Minibinder design against an Acinetobacter SEL1-like repeat protein

This site asks a binder to cover nonpolar helical surface of uneven shape while also dealing with neighbouring loops, whose backbone groups need hydrogen bonds from either protein or water. The target is a SEL1-like repeat protein from an unclassified Acinetobacter, possibly just one domain of it, and the binder is an 80-residue helical minibinder. All structures and effects on binding here are computed by a model, not measured.

Target sequence: MNKKTILALCLSAVFLMACSSKEQREFKSALKIAQSGDATAQMKVGDLYLSGTGTEQNIEQSVHWYKAAADQGTTVAFAWLMTQAYQGNSHADQVIRKMQQDGNIFLAHWVLDLAKKNS

Starting binder: MSRLLRRLARRIDLSGVSKEEIFFLAAADMLMDINAERREFIRRVSEIPSDDSEAIEEEAEEFRDEVDEKLEDLEEFANE

Predicted structure:
Amino acid sequence: MNKKTILALCLSAVFLMACSSKEQREFKSALKIAQSGDATAQMKVGDLYLSGTGTEQNIEQSVHWYKAAADQGTTVAFAWLMTQAYQGNSHADQVIRKMQQDGNIFLAHWVLDLAKKNS
Amino acid sequence: MSRLLRRLARRIDLSGVSKEEIFFLAAADMLMDINAERREFIRRVSEIPSDDSEAIEEEAEEFRDEVDEKLEDLEEFANE
């Protein structure tokens, strides 16, 4: 391997480490804001867990943060949970069942059944 | 154009959003409306004497009719 090739590999490694650090800072910043109760930040943390950006991918944590946003009346978060349950995410389905049991919403599974019939 | 779609588009930018996602956004919006109506129904019934079964039944019928209308709207939207 010549000096130009070695230098290119080193610069690529430094660039990749810098990108990973940026993603970790993005995740930690979003998490701090989400923990304070901000629904938009809660959905962002959910997205970062889902994609594994700045953190290890964790589907269950993604659902838990989207539930937090949905509990605050966020339509987008509740729609996301129903979409996930429709696509077979058992964590999202369990959350919807709990929300119905607690009286926070009803007819969610009727909607899911309607979507399956018309697919 | 569906009433549900027009109402949703006024509030949310739907460009690039899949048909499946649009359906669940409309459904979520409607289910939240139904839950708000359910809370109001419970409040109204709580003010009716428990032995006035005719008044209680009338409130229940009105709530049922409102919910049925919304569910019919979503069924029509799902078939489009």

At the start, the binder's second helix supplies most of the interface, and its third helix lies against the target between Leu107 and Leu114. Every change is to the binder. Each mutant is made from, and compared with, the current lead, which at first is the starting design.

Mutant 1. After Phe24Gln, Ile34Phe and Leu74Arg, the predicted interface is much less stable. In the lead, Phe24 on helix 2 sits among the target's Met82, Thr83, Tyr86, Val111, Leu112 and Ala115. Binder Ile34 meets target Phe106, and binder Leu74 meets target Val111 and Leu114. The mutant cannot be placed reliably. Putting an amide and a charge against nonpolar surface is a likely cause, though the three changes cannot be separated.

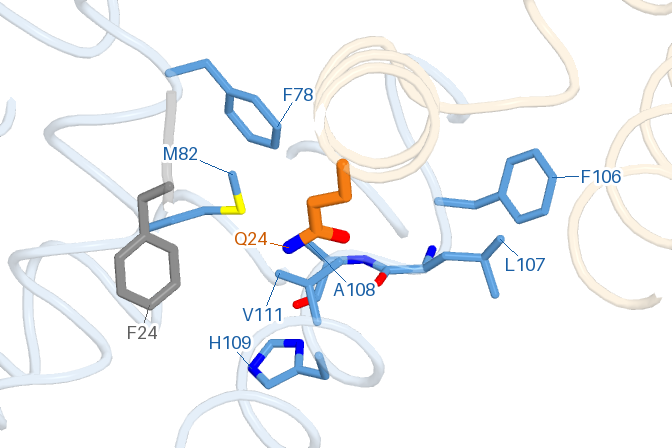
Phe24Gln overlaid on the earlier pose near target Phe78, Met82 and Val111, with the old side chain gray, the new one orange and target residues blue. These views use one predicted model apiece and draw its polar contacts as dashes; a bond that most other predictions lack is treated as absent in the text.

Mutant 2. Should Leu25Tyr be adopted, the target is expected to be held far more weakly. Leu25, on helix 2, rests against the target's Val76 and Ala79, and with tyrosine the model finds no convincing complex. A long, rigid ring with a polar tip probably fits this small aliphatic patch poorly.

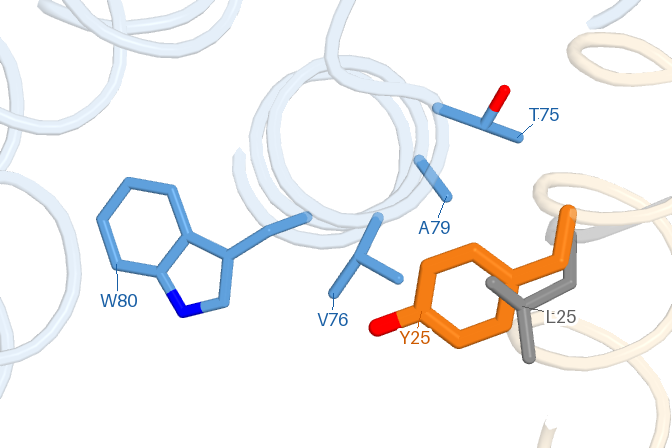
Leu25Tyr overlaid on the earlier pose, with target Thr75, Val76, Ala79 and Trp80.

Mutant 3. If Glu20Phe is engineered into the binder, the target is predicted to find it a tighter partner. Glu20, early in helix 2, touches target Tyr86 and hydrogen-bonds to target Gln87. Phenylalanine gives up that bond but covers both Tyr86 and Thr83, suggesting that nonpolar burial is worth more here. Elsewhere, binder Arg11 gains a hydrogen bond to target Thr75, and binder Phe24 loses touch with target Val111. This mutant becomes the current lead.

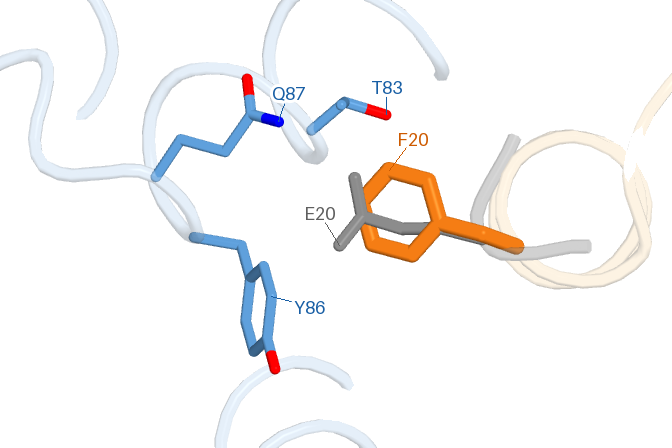
Glu20Phe with target Thr83, Tyr86 and Gln87.

Mutant 4. The binder is changed by Phe20Leu, Phe23Tyr and Leu71Phe, and what follows is a large predicted impairment. Leu20 keeps target Tyr86 but no longer reaches Thr83. Tyr23 hydrogen-bonds to the backbone of target Val111 while losing Leu114, and Phe71 on helix 3 adds Val111 to its target neighbours Leu107 and Trp110. Binder Glu75 gains a salt bridge to target Lys117 but leaves Trp110, and binder Asn35 and Arg38 lose contacts with the target's Gly103–Ile105 loop. These losses may outweigh the gains, but no one change can be blamed.

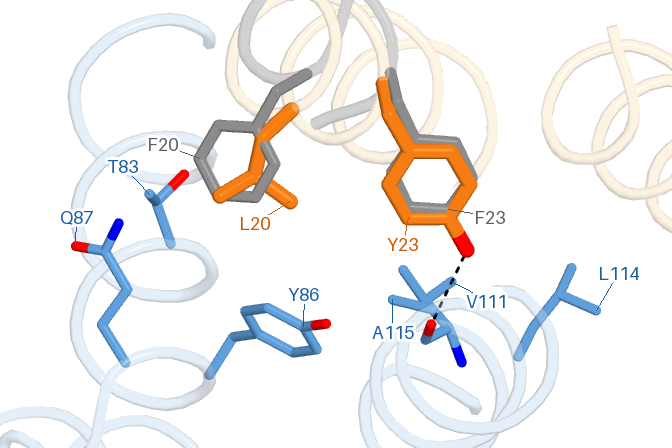
Phe23Tyr and Phe20Leu with target Thr83, Tyr86, Val111, Leu114 and Ala115.

Mutant 5. Computed binding strength for Met32Asn is far lower than for the current lead. Met32, on helix 2, lies across the target's Gly73, Thr75 and Phe78, whereas asparagine only grazes them. It is probably too short and polar to fill that space.

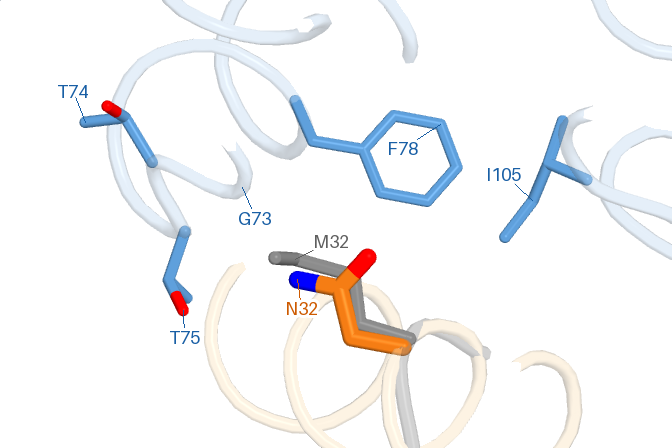
Met32Asn with target Gly73, Thr75, Phe78 and Ile105.

Mutant 6. Leu25Ala, Asp29Asn and Ala78Leu together give a steep predicted regression from the current lead, with no dependable binding geometry. Alanine would strip away much of Leu25's contact with target Val76 and Ala79, and leucine may crowd the spot where binder Ala78 meets target Leu114. Binder Asp29 only brushes target Thr75 in the lead. Which change matters most is unresolved.

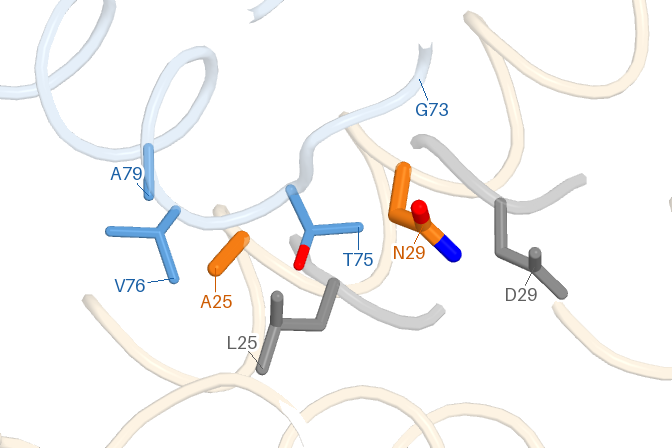
Leu25Ala and Asp29Asn with target Gly73, Thr75, Val76 and Ala79.

Mutant 7. After Phe24Tyr, Arg38Met and Glu75Tyr, the modelled interface is far less stable, and its arrangement is uncertain. Tyr24 would bring a hydroxyl into the largely nonpolar pocket around target Met82 and Leu112. Methionine cannot reproduce binder Arg38's hydrogen bond to the backbone of target Gly103, and Tyr75 puts a bulky ring where glutamate lies along target Trp110 and Leu114. Any of these could contribute.

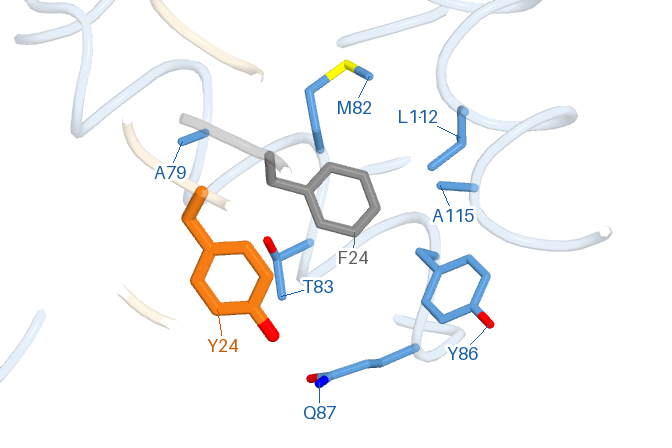
Phe24Tyr with target Ala79, Met82, Thr83, Tyr86, Leu112 and Ala115.

Mutant 8. With Met32Tyr, the target is expected to be held more tightly. Tyrosine keeps methionine's contacts with target Gly73 and Phe78, trades Thr75 for Thr74, reaches Ile105 and hydrogen-bonds to the backbone of Ala70. The ring appears to fill the space that asparagine leaves open, while carrying a polar group far enough to find a partner. Binder Asp29 also gains a hydrogen bond to target Thr75. The current lead now carries Phe20 and Tyr32.

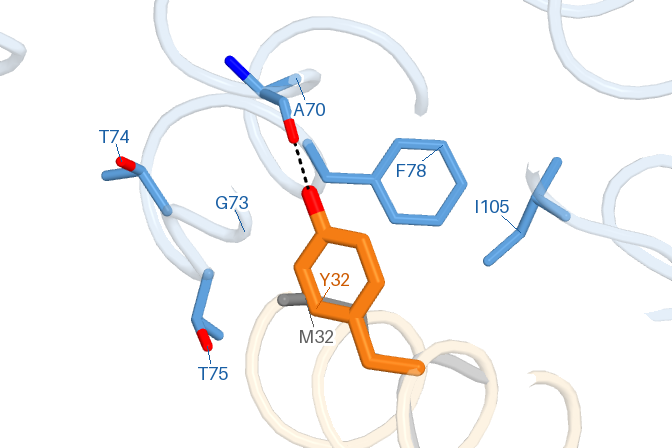
Met32Tyr with target Ala70, Gly73, Thr74, Phe78 and Ile105.

Mutant 9. If Ala27Gly, Tyr32Leu and Leu71Arg are introduced, the target is predicted to find a much looser partner. No trustworthy complex emerges. Glycine removes the methyl that touches target Val111 and may destabilize helix 2. Leucine cannot make Tyr32's hydrogen bond, and arginine brings a charge beside target Leu107 and Trp110. Their individual costs are unknown.

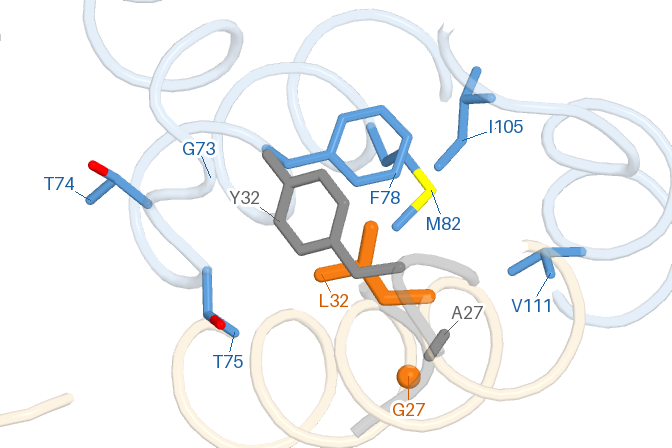
Tyr32Leu and Ala27Gly overlaid on the earlier pose, with target Gly73, Phe78, Met82, Ile105 and Val111.

Mutant 10. The binder is changed by Leu71Lys alone, and the predicted result is severe impairment. Leu71, on helix 3, covers the target's Leu107 and Trp110, and with lysine the model cannot settle on a placement. In this lead, the branched nonpolar side chain seems to provide packing that a flexible, charged one does not replace.

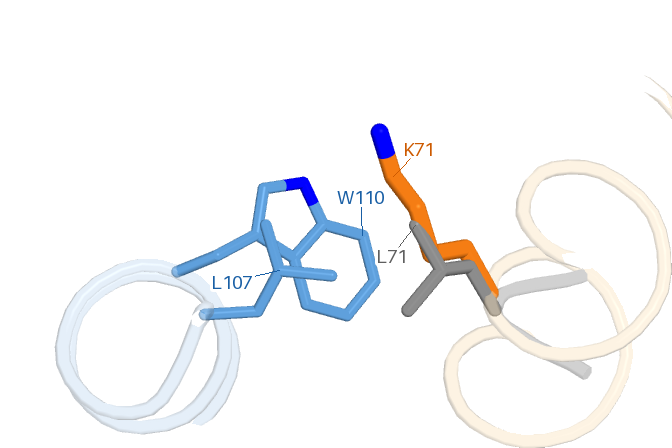
Leu71Lys overlaid on the earlier pose, with target Leu107 and Trp110.

Mutant 11. For the mutant with Asp29Leu, Leu31Met and Leu71Phe, predicted binding strength falls well below the current lead's, and the docking is unreliable. Leu29 cannot keep aspartate's hydrogen bond to target Thr75. Binder Leu31 nestles among target Phe78, Met82, Ile105, Leu107, Ala108 and Val111, where methionine's different shape may fit less well. Phe71 adds bulk beside target Trp110. None of the three is tested alone.

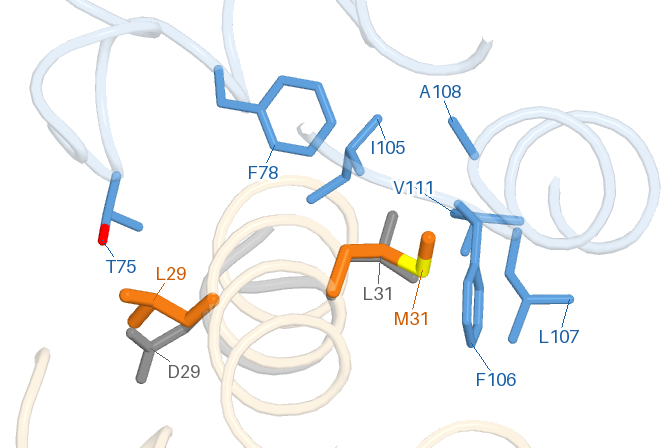
Leu31Met and Asp29Leu with target Thr75, Phe78, Ile105, Leu107 and Val111, overlaid on the earlier pose.

Mutant 12. Ala27Leu is a large computed regression from the current lead. Ala27 faces target Val111 from helix 2, between the binder's Phe24 and Leu31, and the mutant has no well-defined bound position. There is probably too little room for leucine, which could hold the helix away from the target.

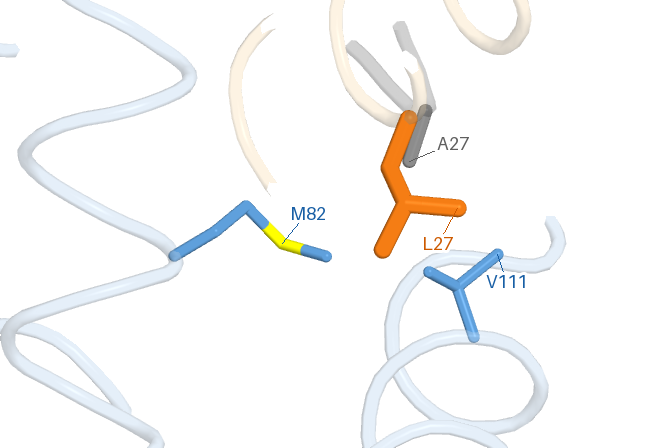
Ala27Leu with target Met82 and Val111.

Mutant 13. After Arg39His, the predicted interface is about as stable as before. Arg39, late in helix 2, has no consistent target partner in this lead, while histidine hydrogen-bonds to the backbone of target Gly103. That gain may be offset as binder Phe24 loses target Val111 and binder Phe63 loses target Phe106. The change is not kept.

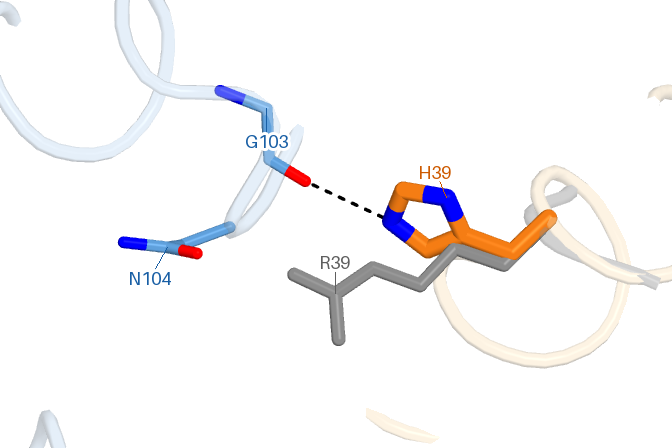
Arg39His with target Gly103 and Asn104.

Mutant 14. Should Leu8Asp, Lys70Leu and Leu71Lys be adopted together, the target is expected to be held more tightly. On helix 1, position 8 loses its faint contact with target Thr75. On helix 3, Lys71 keeps target Trp110 but lets go of Leu107, which the new Leu70 lightly touches. Binder Phe20, Asn35 and Leu74 gain target Ser119, Phe106 and Trp110, respectively, while the hydrogen bonds to target Thr75 and binder Ala27's contact with target Val111 disappear. Since Leu71Lys alone is strongly unfavorable, one or both companion changes must matter. Leu70 may restore nonpolar character beside Leu107, though so light a contact does not fully explain the result. All three changes enter the current lead.

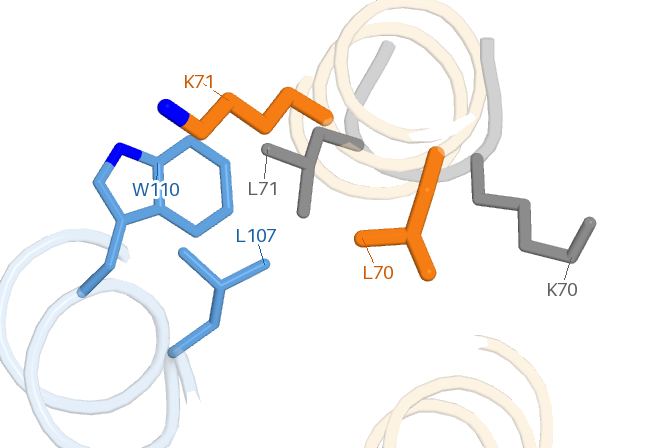
Leu71Lys and Lys70Leu with target Leu107 and Trp110.

Mutant 15. If Tyr32Leu, Arg38Lys and Lys71Arg are engineered in, the binder is predicted to be a far looser partner. Leu32 retains only target Thr75, giving up Gly73, Phe78, Ile105 and the hydrogen bond to Ala70. Lys38 loses arginine's hold on target Gly103 and Phe106, and binder Asn35 loses them too. Arg71 still lies against target Trp110, so the helix 2 changes are the likelier causes.

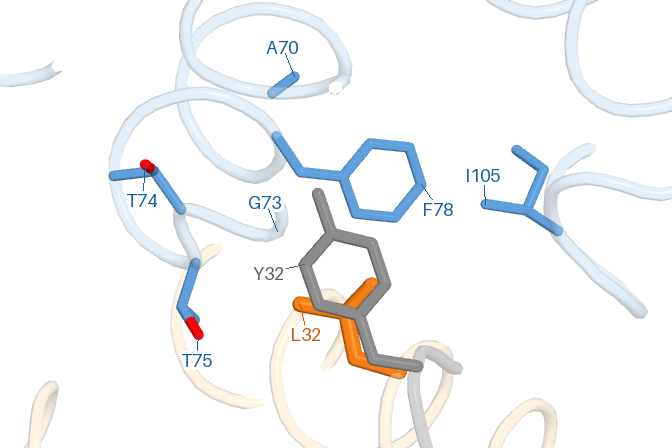
Tyr32Leu with target Ala70, Gly73, Thr75, Phe78 and Ile105.

Mutant 16. The binder is changed by Arg11Lys, Arg39Glu and Asn79Asp, and a large predicted impairment follows. Neither residue at position 11 engages the target consistently. In this lead, Arg39 hydrogen-bonds to the backbone of target Gly103, which glutamate merely skims, and binder Asn35 also loses Gly103 and Phe106. An acid plausibly suits the loop's carbonyls poorly. Binder Asp79 turns a glancing contact with target Asn118 into a hydrogen bond, apparently without compensating.

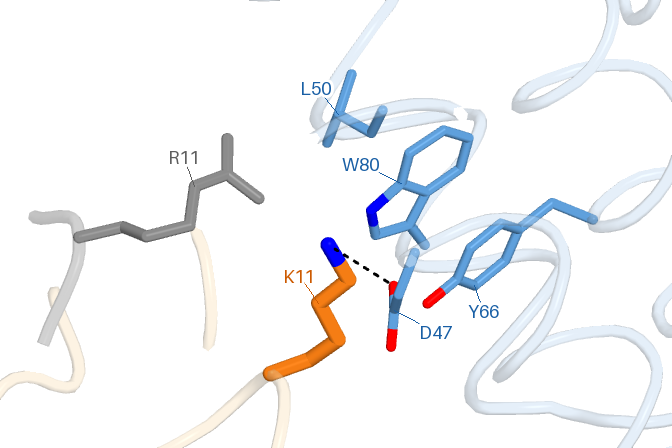
Arg11Lys with target Asp47, Leu50, Tyr66 and Trp80, the old binder overlaid on the new pose.

Mutant 17. Computed binding strength for Val17Leu is about level with the current lead. Neither side chain, at the start of helix 2, has a lasting target contact, which may explain the tolerance. Binder Ile12 picks up target Val76, and binder Phe20 exchanges target Ser119 for Thr83 and Gln87. Valine stays.

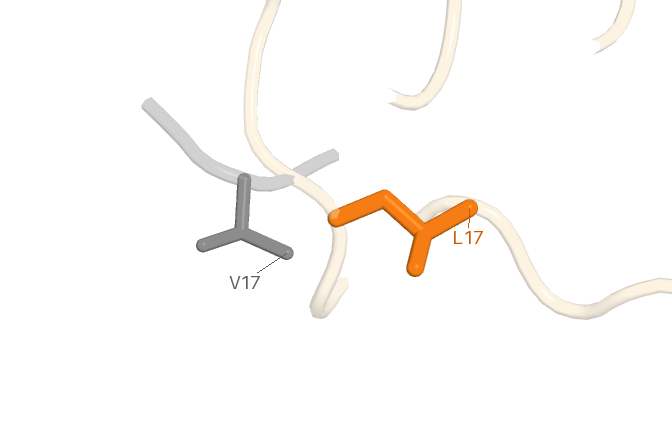
Val17Leu, with the old binder overlaid on the new pose and no target residue near enough to draw.

Mutant 18. Phe24Ile, Leu31Tyr and Leu74Trp give a major predicted regression from the current lead, with no credible bound arrangement. Isoleucine probably cannot span Phe24's pocket from target Ala79 to Ala115. Tyrosine may overfill Leu31's nonpolar seat by target Phe78 and Ile105, and tryptophan adds bulk where binder Leu74 meets target Trp110. The blame cannot be divided.

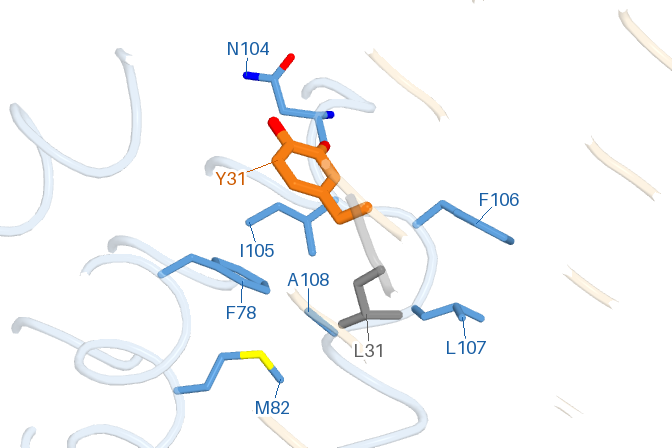
Leu31Tyr with target Phe78, Met82, Ile105, Leu107 and Ala108.

The best design overall is mutant 14, which carries Leu8Asp, Glu20Phe, Met32Tyr, Lys70Leu and Leu71Lys. It is predicted to bind far better than the starting design, and its interface is modelled with confidence.

Final binder: MSRLLRRDARRIDLSGVSKFEIFFLAAADMLYDINAERREFIRRVSEIPSDDSEAIEEEAEEFRDEVDELKEDLEEFANE

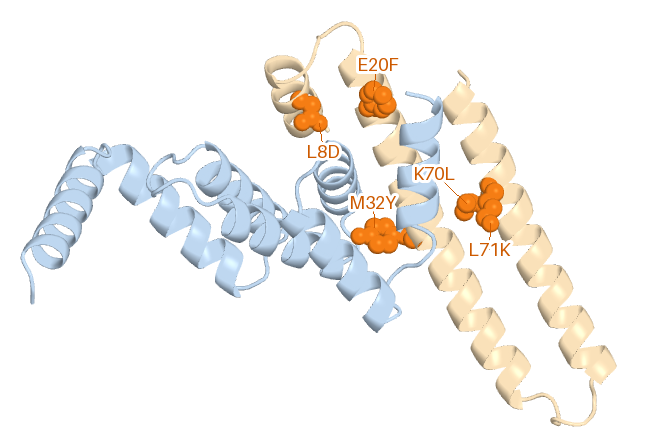
The whole final complex, with the target pale blue, the binder pale orange and side chains that differ from the start as orange spheres.

The predictions favor a closely fitted nonpolar face on helix 2. Binder Phe24 and Leu31 fill the broad patch around target Met82 and Val111, and every mutant replacing either fares poorly, although always with other changes present. Single changes support leucine over tyrosine at 25 and alanine over leucine at 27, so extra bulk is best avoided at both. Aromatic rings pay off on either side of this core: phenylalanine at 20 against target Tyr86, and tyrosine at 32, which combines packing on target Phe78 and Ile105 with a hydrogen bond to the backbone of Ala70. A short polar residue at 32 is disfavored.

At the target's Gly103–Phe106 loop, the predictions favor hydrogen-bond donors, supplied by binder Asn35, Arg38 and Arg39. Histidine is tolerated at 39, while mutants with glutamate there, or with lysine or methionine at 38, do badly. Binder Arg3 adds a salt bridge to target Asp47, though no mutant tests it. On helix 3, positions 71, 74, 75 and 78 cover target Trp110 and Leu114, and lysine at 71 is favored only in the company of Asp8 and Leu70. Throughout, an extra hydrogen bond is no guarantee of better predicted binding when existing contacts are lost with it.